# Reading a Nanobody Interface, One Mutant at a Time

## How the starting design sits

Our target is a bacterial protein containing a DUF5666 domain, and our binder is a nanobody, a single antibody domain that reaches out with three loops, CDR1, CDR2 and CDR3. Here are the two chains. Residues are numbered sequentially along each, so the nanobody numbers don't follow an antibody scheme.

Target sequence: MRRALAIASALILPSAAFAHHSAIRFDLTIRDNRVSGIVKEWEPANPHTKIVLEITDEKGTRDVEFEGHSRNNYYRGGWRDGMVKVGDKITLIAAPTRDGSDGGYALGVITADGTRF

Starting binder sequence: QVKLEESGGGSVQTGGSLRLTCAASGRTDGIFFMGWFRQAPGKEREFVSGILVESGETGYADSVKGRFTISRDNAKNTVDLQMNSLKPEDTAIYYCAALALIFGETYTTVEEYWGQGTQVTVSS

Computed backbone of the complex, before any changes:
Amino acid sequence: MRRALAIASALILPSAAFAHHSAIRFDLTIRDNRVSGIVKEWEPANPHTKIVLEITDEKGTRDVEFEGHSRNNYYRGGWRDGMVKVGDKITLIAAPTRDGSDGGYALGVITADGTRF
Amino acid sequence: QVKLEESGGGSVQTGGSLRLTCAASGRTDGIFFMGWFRQAPGKEREFVSGILVESGETGYADSVKGRFTISRDNAKNTVDLQMNSLKPEDTAIYYCAALALIFGETYTTVEEYWGQGTQVTVSS
């Protein structure tokens, strides 16, 4: 029943801005936002995972970087090597940026076959 | 369950400083975020500052950048908020919050936990 659909992260909040030395730019209170795309990079690591998706929406096709949980926490959640590959269509449950820019924090990952971690 | 206890609130004059501490106890191994929110009278609760536990990455609301510093002691499961150059508009109840991963059989979920709040009052 789920479809790969880029849910608009077009929450443009006028007060949100990136600052020097500030790392948490995500609104982690929003945990139901979904973003779908084609995997360009999947780099599980500690202390955090780098994810790059090719996203197509009203702004066009572009690569968008997301931050995710540590490798250890994805592994505890059921991720294993080989479950995410470059070229896969996946959906992230992604906390959006506070300023509405591209990006987010991947709280969860849904693979093309429906496996969720 | 995770329990959060705040301390360090109080009254100061404009330009003063306070240090808030939040201690997490219970099942803390899944905590991946700790932070501070505040609620002034008649306003909605707003984000102040937070830290991602594993990376140590921090974030701040624009209104407090340069004045507030968040830090975490991994060994004690505490997070501190050093508040400098306080202004009357910083007057609020400050709440500690934590997000924890719950690793279920089917998939991982996120639970949120809140402290009871501590009052900060900044007089002119």
């Amino acid at each position: 029943m789920r479809r790969a659909l880029a849910i608009a992260s077009a929450l443009i909040l006028p007060s949100a801005a990136f600052a020097h030395h500030s790392a948490i730019r995500f609104d982690l209170t929003i945990r139901d936002n979904r973003v779908s795309g084609i995997v360009k990079e999947w780099e599980p690591a500690n202390p955090h995972t780098k994810i790059v998706l090719e996203i197509t929406d009203e702004k066009g096709t572009r690569d968008v970087e997301f931050e995710g949980h540590s490798r250890n926490n994805y592994y505890r959640g059921g991720w294993r090597d080989g479950m995410v590959k470059v070229g896969d269509k996946i959906t992230l449950i992604a906390a959006p940026t506070r300023d509405g820019s591209d990006g987010g924090y991947a709280l969860g990952v849904i693979t093309a076959d429906g496996t969720r971690f | 369950q995770v329990k959060l206890e705040e301390s360090g609130g109080g009254s100061v004059q404009t330009g003063g400083s306070l240090r808030l501490t939040c201690a997490a106890s219970g099942r803390t191994d899944g905590i991946f975020f700790m932070g501070w929110f505040r609620q002034a009278p008649g306003k909605e609760r707003e984000f102040v500052s937070g830290i991602l536990v594993e990376s140590g990455e921090t974030g701040y609301a624009d209104s407090v950048k340069g004045r507030f510093t968040i830090s975490r002691d991994n060994a004690k499961n505490t997070v501190d908020l050093q508040m400098n150059s306080l202004k009357p508009e910083d007057t609020a109840i400050y709440y500690c919050a934590a997000l924890a991963l719950i690793f279920g059989e089917t998939y991982t979920t996120v639970e949120e936990y809140w402290g009871q709040g501590t009052q900060v009052t900044v007089s002119s």

Everything here is computed, not measured: the structures are models, and each verdict on binding reflects how a structure prediction model rates the interface. Whether any of these designs binds in a test tube is unknown.

In the starting model, all three loops meet the target. From CDR1, Asp29 forms a salt bridge with the target's Arg76, Phe32 lies against His69, Tyr105 and Leu107, and Phe33 covers Ile24 and Leu28. From CDR2, Leu52 rests on Ile24, Ser55 on Pro47, and Glu54 hydrogen-bonds to Ser70. Glu57 touches Ala23 and Ile24, with the like-charged Glu67 close by. From CDR3, Leu99 meets Leu28, Leu101 meets His69 and Asn73, Phe103 covers Arg76 and Gly77, and Glu112 pairs with Arg31. Two framework residues join in: Phe37 against Thr29 and Phe47 against Arg98.

This design is our first reference. Each mutant is built on the current reference, and replaces it only if it is predicted to bind better.

## Aromatic contacts from CDR1 and CDR3

The first mutant is Phe32Tyr + Ile51Leu + Thr108Ile. In the reference, Phe32 of CDR1 sits against His69, Tyr105 and Leu107. Ile51 of CDR2 only grazes Ile24, and Thr108 of CDR3 lightly meets Gly77 and Arg116.

Following Phe32Tyr + Ile51Leu + Thr108Ile, this binder is predicted to bind the target less tightly, so the reference stays. Tyr32 keeps only light contact with Leu28 and Leu107. Leu51 behaves much as isoleucine did, while Ile108 gains contact with Tyr74 and Gly77. Elsewhere, Glu57 loses Ala23. One possible reason is that tyrosine's added hydroxyl suits this spot less well than a plain ring, though three mutations arrive together and none can be blamed alone.

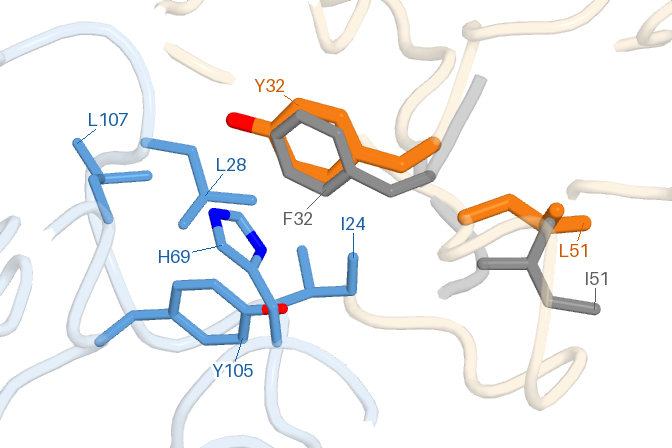
Close-up of Phe32Tyr and Ile51Leu with the target's Ile24, Leu28, His69, Tyr105 and Leu107; old side chains are gray, new ones orange and target residues blue. In every panel, a dashed line is a polar contact in that particular model; the description keeps to bonds found in a majority of the models.

Next comes a single mutation, Phe103Ile. Phe103 belongs to CDR3, and its ring covers the target's Arg76 and Gly77.

After Phe103Ile, the binder is predicted to bind more loosely, and the reference stays. Ile103 still lies against Arg76 but loses Gly77. Thr108 moves in on Gly77, its side chain hydrogen-bonding to that residue's backbone, while Thr58 gives up a backbone hydrogen bond with Ile24. Isoleucine is smaller and has no aromatic ring, so it probably covers this surface less fully.

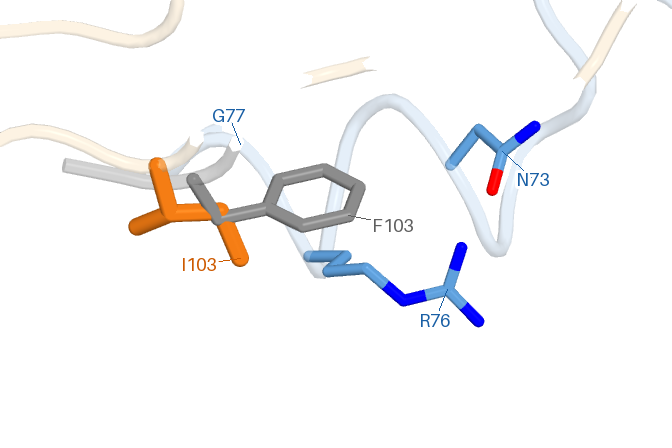
Close-up of Phe103Ile with the target's Asn73, Arg76 and Gly77.

## CDR3 beside Arg31

Now Glu112Ile, near the end of CDR3. Glu112 lies against the target's Arg31 and forms a salt bridge with it, so this mutation removes an evident charge pair.

The Glu112Ile variant has been scored against the reference, and its predicted binding is judged far better. It becomes the new reference. Ile112 now nestles against both Thr29 and Arg31. Phe47 gains Ile24, Leu52 gains Ala23, and Glu57 trades its contact with Ala23 for a hydrogen bond to His48. Thr58 loses a backbone hydrogen bond with Ile24. Perhaps a nonpolar side chain suits this spot better than a charged one, but the contacts alone don't explain so large an effect.

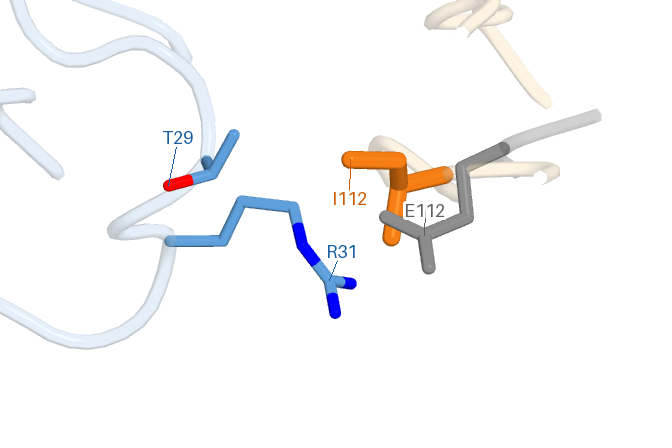
Close-up of Glu112Ile with the target's Thr29 and Arg31.

## CDR2 across Ile24, Pro47 and His48

On this new reference, the next mutant is Leu52Arg + Ser55Asn + Ile112Val. Leu52 rests on Ala23 and Ile24, Ser55 sits on Pro47, and Ile112 holds Thr29 and Arg31.

If Leu52Arg + Ser55Asn + Ile112Val is introduced into the binder, binding to the target is predicted to weaken. The reference stays. On paper, Arg52 looks busy: it touches Ala23, His48 and Tyr105, hydrogen-bonds to the last two, and forms a salt bridge with Glu67. Asn55 has only light contact with Pro47 and His48, Val112 keeps both of isoleucine's partners, and Glu57 loses its hydrogen bond to His48. The added polar contacts evidently don't make up for whatever is lost, and the model doesn't show which mutation is responsible.

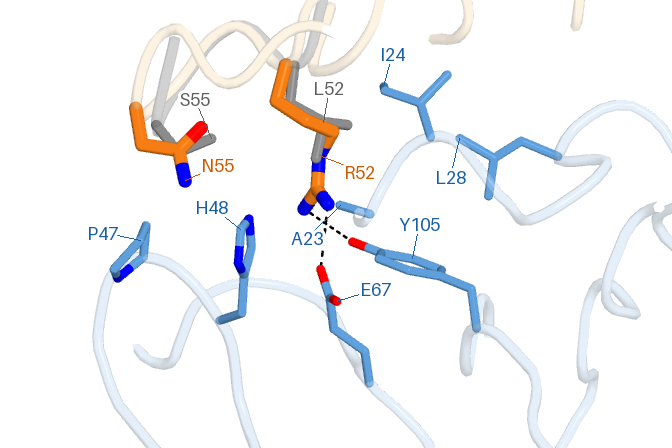
Close-up of Leu52Arg and Ser55Asn with the target's Ala23, Ile24, Leu28, Pro47, His48, Glu67 and Tyr105.

The next mutant is Ser55Thr + Thr58Val + Phe103Ile. Ser55 sits on Pro47, Thr58 lightly meets Ser22 and Ile24, and Phe103 covers Arg76 and Gly77.

Following Ser55Thr + Thr58Val + Phe103Ile, this binder is predicted to bind the target far less tightly, and the reference stays. Thr55 still sits on Pro47, and Val58 keeps a light touch on Ile24. Ile103 has only a faint contact with Arg76. Thr108 again reaches the backbone of Gly77, but Glu54 loses a hydrogen bond to Asn73 and Val110 loses Arg31. The smaller Ile103 probably contributes, since that mutation was also predicted to weaken binding by itself, on the earlier reference. The shares of the other two remain unknown.

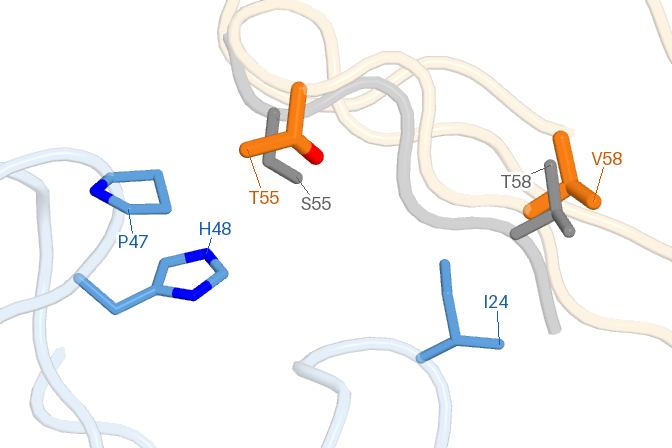
Close-up of Ser55Thr and Thr58Val with the target's Ile24, Pro47 and His48.

## Charges near Glu67 and Arg116

Here the mutant is Glu57Arg + Tyr107Pro + Thr109Glu. Glu57, in CDR2, touches Ser22 and hydrogen-bonds to His48. In CDR3, Tyr107 lies against Arg116, which Thr109 only skims.

After Glu57Arg + Tyr107Pro + Thr109Glu, the binder is predicted to bind more tightly, and this mutant becomes the reference. Arg57's side chain hydrogen-bonds to the backbone of His21 and Ala23 and forms a salt bridge with Glu67. Glu109 forms another with Arg116, and Pro107 keeps tyrosine's contact there. Both new charges are opposite to those they meet on the target, which plausibly helps, though the three mutations can't be separated.

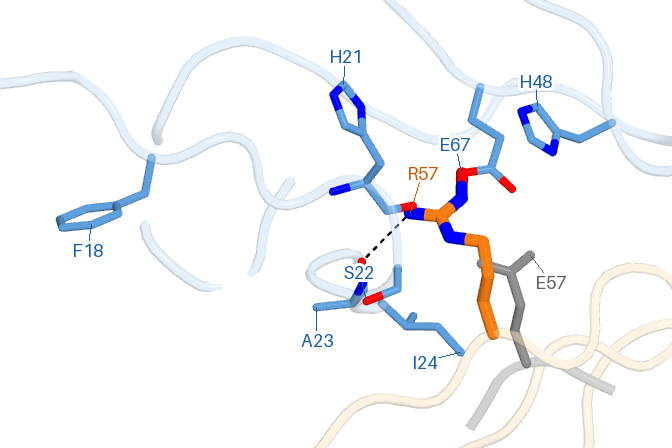
Close-up of Glu57Arg with the target's Phe18, His21, Ser22, Ala23, Ile24, His48 and Glu67.

## The middle of CDR2 and the tip of CDR3

From this reference we make Leu52Phe + Leu99Tyr + Thr106Lys. Leu52 touches Ile24 and Tyr105, Leu99 sits on Leu28, and Thr106 has no steady partner on the target.

The Leu52Phe + Leu99Tyr + Thr106Lys variant has been scored against the reference, and its predicted binding is judged worse. The reference stays. Phe52 spreads over Ala23, Ile24, Leu28, His48 and Tyr105, and Tyr99 adds Thr29 to Leu28. Lys106 finds no steady partner, and Phe32 loses Leu107. Most of these contacts look richer, so they don't explain the result.

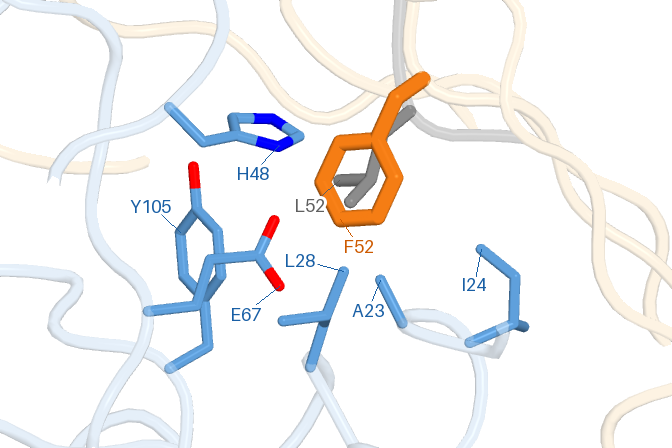
Close-up of Leu52Phe with the target's Ala23, Ile24, Leu28, His48, Glu67 and Tyr105.

The next mutant is Arg57His + Thr108Asn + Ile112Leu. Arg57 holds Glu67 and the backbone of His21 and Ala23, Thr108 skims Gly77 and Arg116, and Ile112 covers Thr29 and Arg31.

If Arg57His + Thr108Asn + Ile112Leu is introduced into the binder, binding to the target is predicted to weaken, so the reference stays. His57 rests on His20 and loses both the salt bridge and the hydrogen bonds. Asn108 settles on Gly77, and Leu112 keeps isoleucine's partners. The lost charge pairing at position 57 is a likely factor, but not an isolated one.

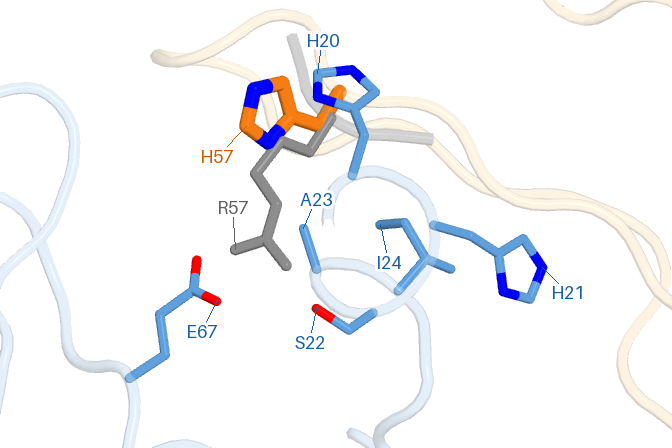
Close-up of Arg57His with the target's His20, His21, Ser22, Ala23, Ile24 and Glu67.

Gly59Val stands alone. Gly59, in CDR2, has no side chain to offer and makes only slight contact with Ile24.

Following Gly59Val, this binder is predicted to bind the target far less tightly. The reference stays. Val59 actually makes fuller contact with Ile24, so a missing contact isn't the problem. More likely, the added bulk is poorly accommodated here.

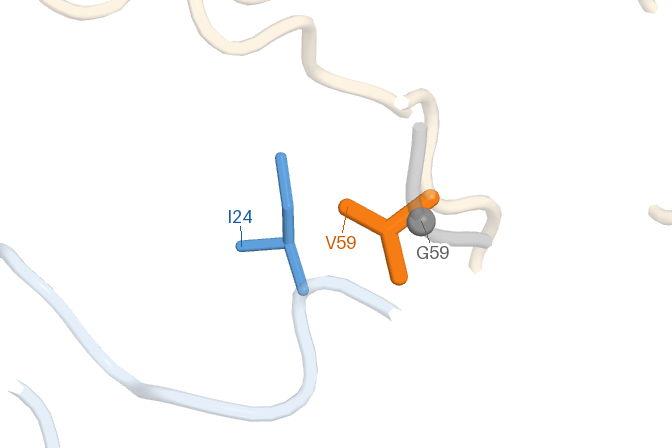
Close-up of Gly59Val with the target's Ile24.

Now Leu52Phe + Thr106Lys + Thr108Gly. The first two mutations are familiar, and the reference is the same one they met before. Leu52 touches Ile24 and Tyr105, Thr106 has no steady partner, and Thr108 skims Gly77 and Arg116.

After Leu52Phe + Thr106Lys + Thr108Gly, the binder is predicted to bind more tightly, and it becomes the reference. Phe52 covers Ala23, Leu28, His48 and Tyr105, Lys106 again touches nothing steadily, and Gly108 makes a backbone hydrogen bond to Arg116. There are losses too: Phe32 leaves Leu107, while Pro107 and Glu109 let go of Arg116. The earlier mutant carried Leu99Tyr where this one carries Thr108Gly. Either the tyrosine hurts, the glycine helps, or both.

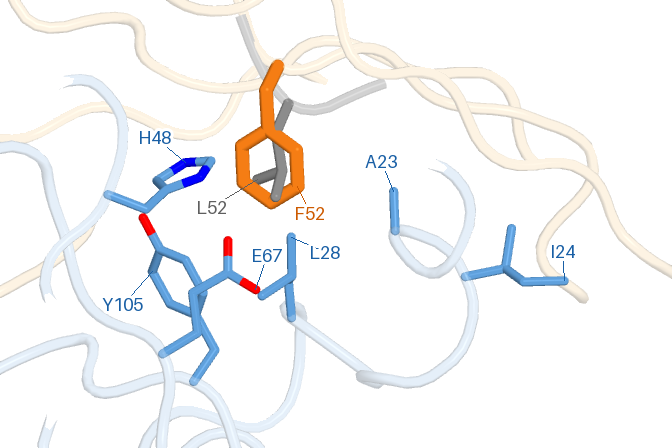
Close-up of Leu52Phe with the target's Ala23, Ile24, Leu28, His48, Glu67 and Tyr105.

The next mutant is Phe52Leu + Arg57Glu + Gly108Thr, which restores older residues at all three positions. In the reference, Phe52 covers its four partners, Arg57 touches Ala19 and pairs with Glu67, and Gly108 holds Arg116 through its backbone.

The Phe52Leu + Arg57Glu + Gly108Thr variant has been scored against the reference, and its predicted binding is judged worse. The reference stays. Leu52 keeps only Ala23. Glu57 touches Ser22 and again faces the like charge of Glu67, which probably costs something. Thr108 hydrogen-bonds through its side chain to the backbone of Gly77, and Pro107 and Glu109 regain Arg116, without rescuing the prediction.

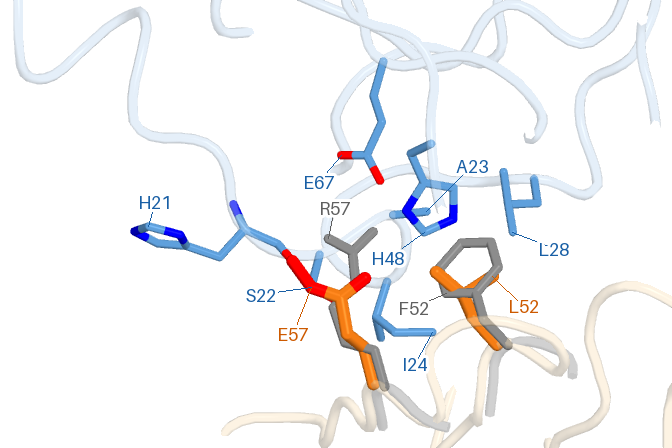
Close-up of Arg57Glu and Phe52Leu with the target's His21, Ser22, Ala23, Ile24, Leu28, His48 and Glu67.

Thr58Ser is a small, single mutation in CDR2. Thr58 brushes His20, His21 and Ala23.

If Thr58Ser is introduced into the binder, predicted binding to the target stays about the same, and the reference is kept. Ser58 has light contact with Ala23 and Ile24. The two side chains are both small and hydroxyl-bearing, which fits the small effect.

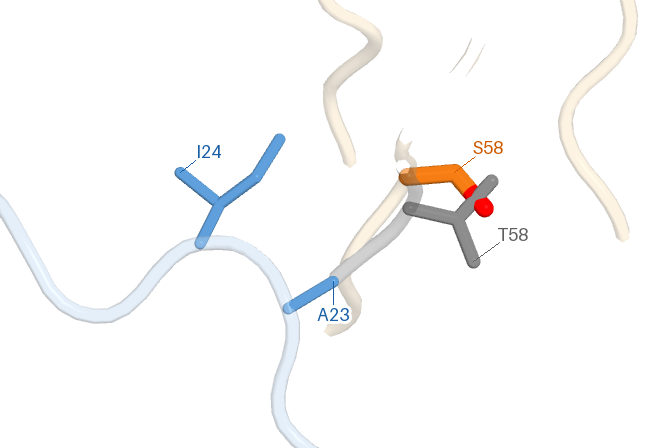
Close-up of Thr58Ser with the target's Ala23 and Ile24.

Next is Phe52Tyr + Leu101Gly + Glu109Gln. Phe52 covers Ala23, Leu28, His48 and Tyr105, Leu101 of CDR3 sits on His69 and Asn73, and Glu109 skims Arg116.

Following Phe52Tyr + Leu101Gly + Glu109Gln, this binder is predicted to bind the target less tightly, and the reference stays. Tyr52 keeps all four partners, whereas Gly101 and Gln109 have no steady ones. Gly108 loses its backbone hydrogen bond to Arg116. On the other side of the ledger, Asp29 gains a backbone hydrogen bond to Arg76, Phe32 regains Leu107, and Pro107 reaches Phe117. Losing the leucine side chain at 101 is a plausible cause, but the mutations remain entangled.

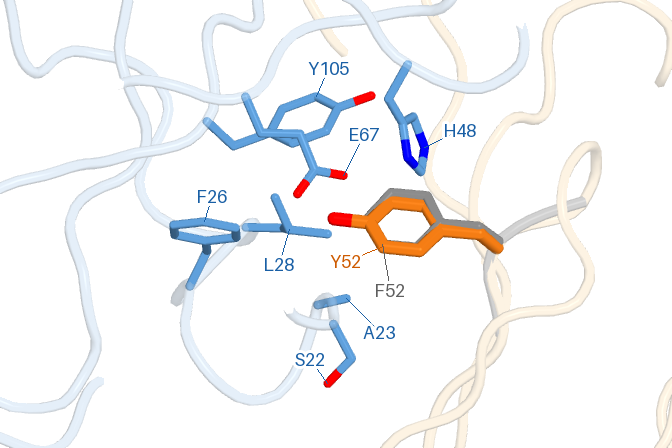
Close-up of Phe52Tyr with the target's Ser22, Ala23, Phe26, Leu28, His48, Glu67 and Tyr105.

## Arg31 and the CDR1 edge

We return to position 112 with Ile112Thr alone. Ile112 lies against Thr29 and Arg31.

After Ile112Thr, the binder is predicted to bind more loosely, and the reference stays. Thr112 hydrogen-bonds to Arg31 but no longer covers either residue, while Asp29 gains a backbone hydrogen bond to Arg76. As with the original glutamate, a polar link to Arg31 seems worth less here than isoleucine's nonpolar cover.

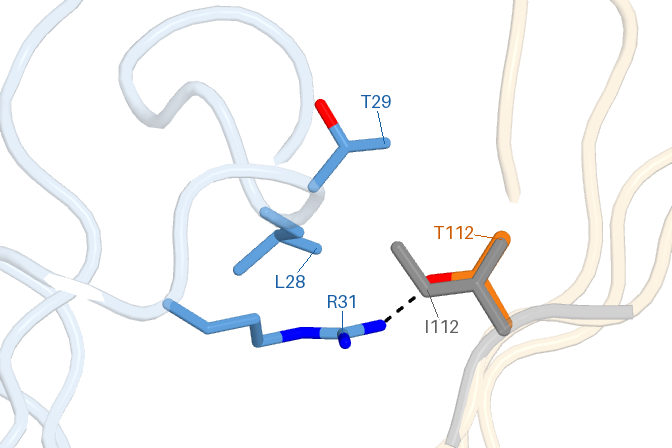
Close-up of Ile112Thr with the target's Leu28, Thr29 and Arg31.

Then Asp29Thr + Phe33Pro + Ile112Leu. In CDR1, Asp29 forms the salt bridge with Arg76 and Phe33 sits on Leu28. Ile112 covers Thr29 and Arg31.

The Asp29Thr + Phe33Pro + Ile112Leu variant has been scored against the reference, and its predicted binding is judged worse. The reference stays. The binder's new Thr29 only skims Arg76, while Pro33 and Leu112 keep their predecessors' partners. Phe32 gains Leu107, and Glu109 touches Arg116. An uncharged threonine can't keep the salt bridge, a likely but unisolated part of the loss.

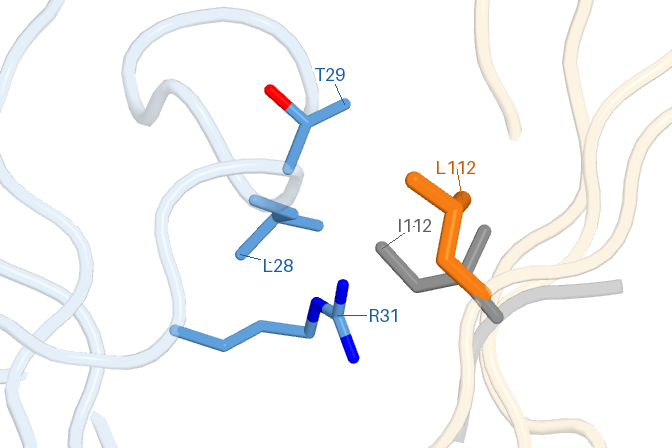
Close-up of Ile112Leu with the target's Leu28, Thr29 and Arg31.

## What this target wants from a binder

The reference we now hold is the overall best, predicted to bind far better than the starting design. It carries Leu52Phe, Glu57Arg, Thr106Lys, Tyr107Pro, Thr108Gly, Thr109Glu and Glu112Ile.

Final binder sequence: QVKLEESGGGSVQTGGSLRLTCAASGRTDGIFFMGWFRQAPGKEREFVSGIFVESGRTGYADSVKGRFTISRDNAKNTVDLQMNSLKPEDTAIYYCAALALIFGEKPGEVEIYWGQGTQVTVSS

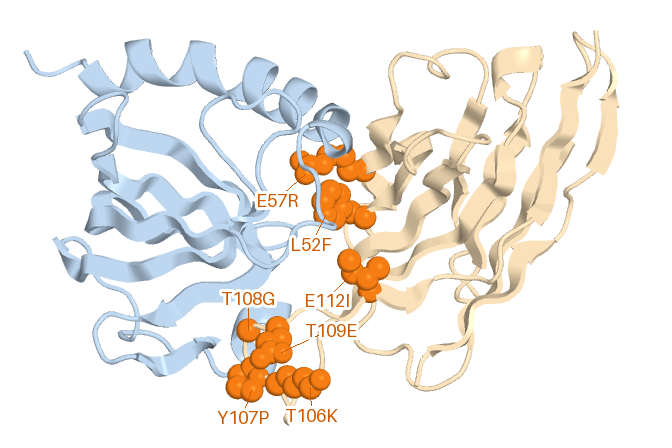
The whole final complex, with the target in pale blue, the binder in pale orange, and side chains that differ from the start as orange spheres.

The clearest lessons come from single mutations. At position 112, beside Thr29 and Arg31, the predictions favor isoleucine over both glutamate and threonine. Valine and leucine appear only in weaker combinations, so their own merits are unsettled. At 103, they favor phenylalanine's broad ring over isoleucine against Arg76 and Gly77. Position 59 should stay glycine rather than take on valine's bulk, while 58 accepts serine in place of threonine.

Other lessons are more tentative. Position 57 appears to want a positive charge facing Glu67: arginine arrives in a better combination, while histidine and a return to glutamate fall in worse ones. Position 52 seems to suit phenylalanine, in the right company, over Ala23, Leu28, His48 and Tyr105. At 108, glycine is the only replacement seen in an improved mutant. Asp29 opposite Arg76, Phe32 near His69 and Tyr105, and Leu101 on His69 and Asn73 are sensible to keep, though their replacements were never tested alone.

What to avoid, then, is a like charge near Glu67, a smaller side chain at 103, bulk at 59, and trading nonpolar cover for a polar link at 112. A longer list of contacts is no guarantee either: several mutants gain contacts and are still predicted to bind less well.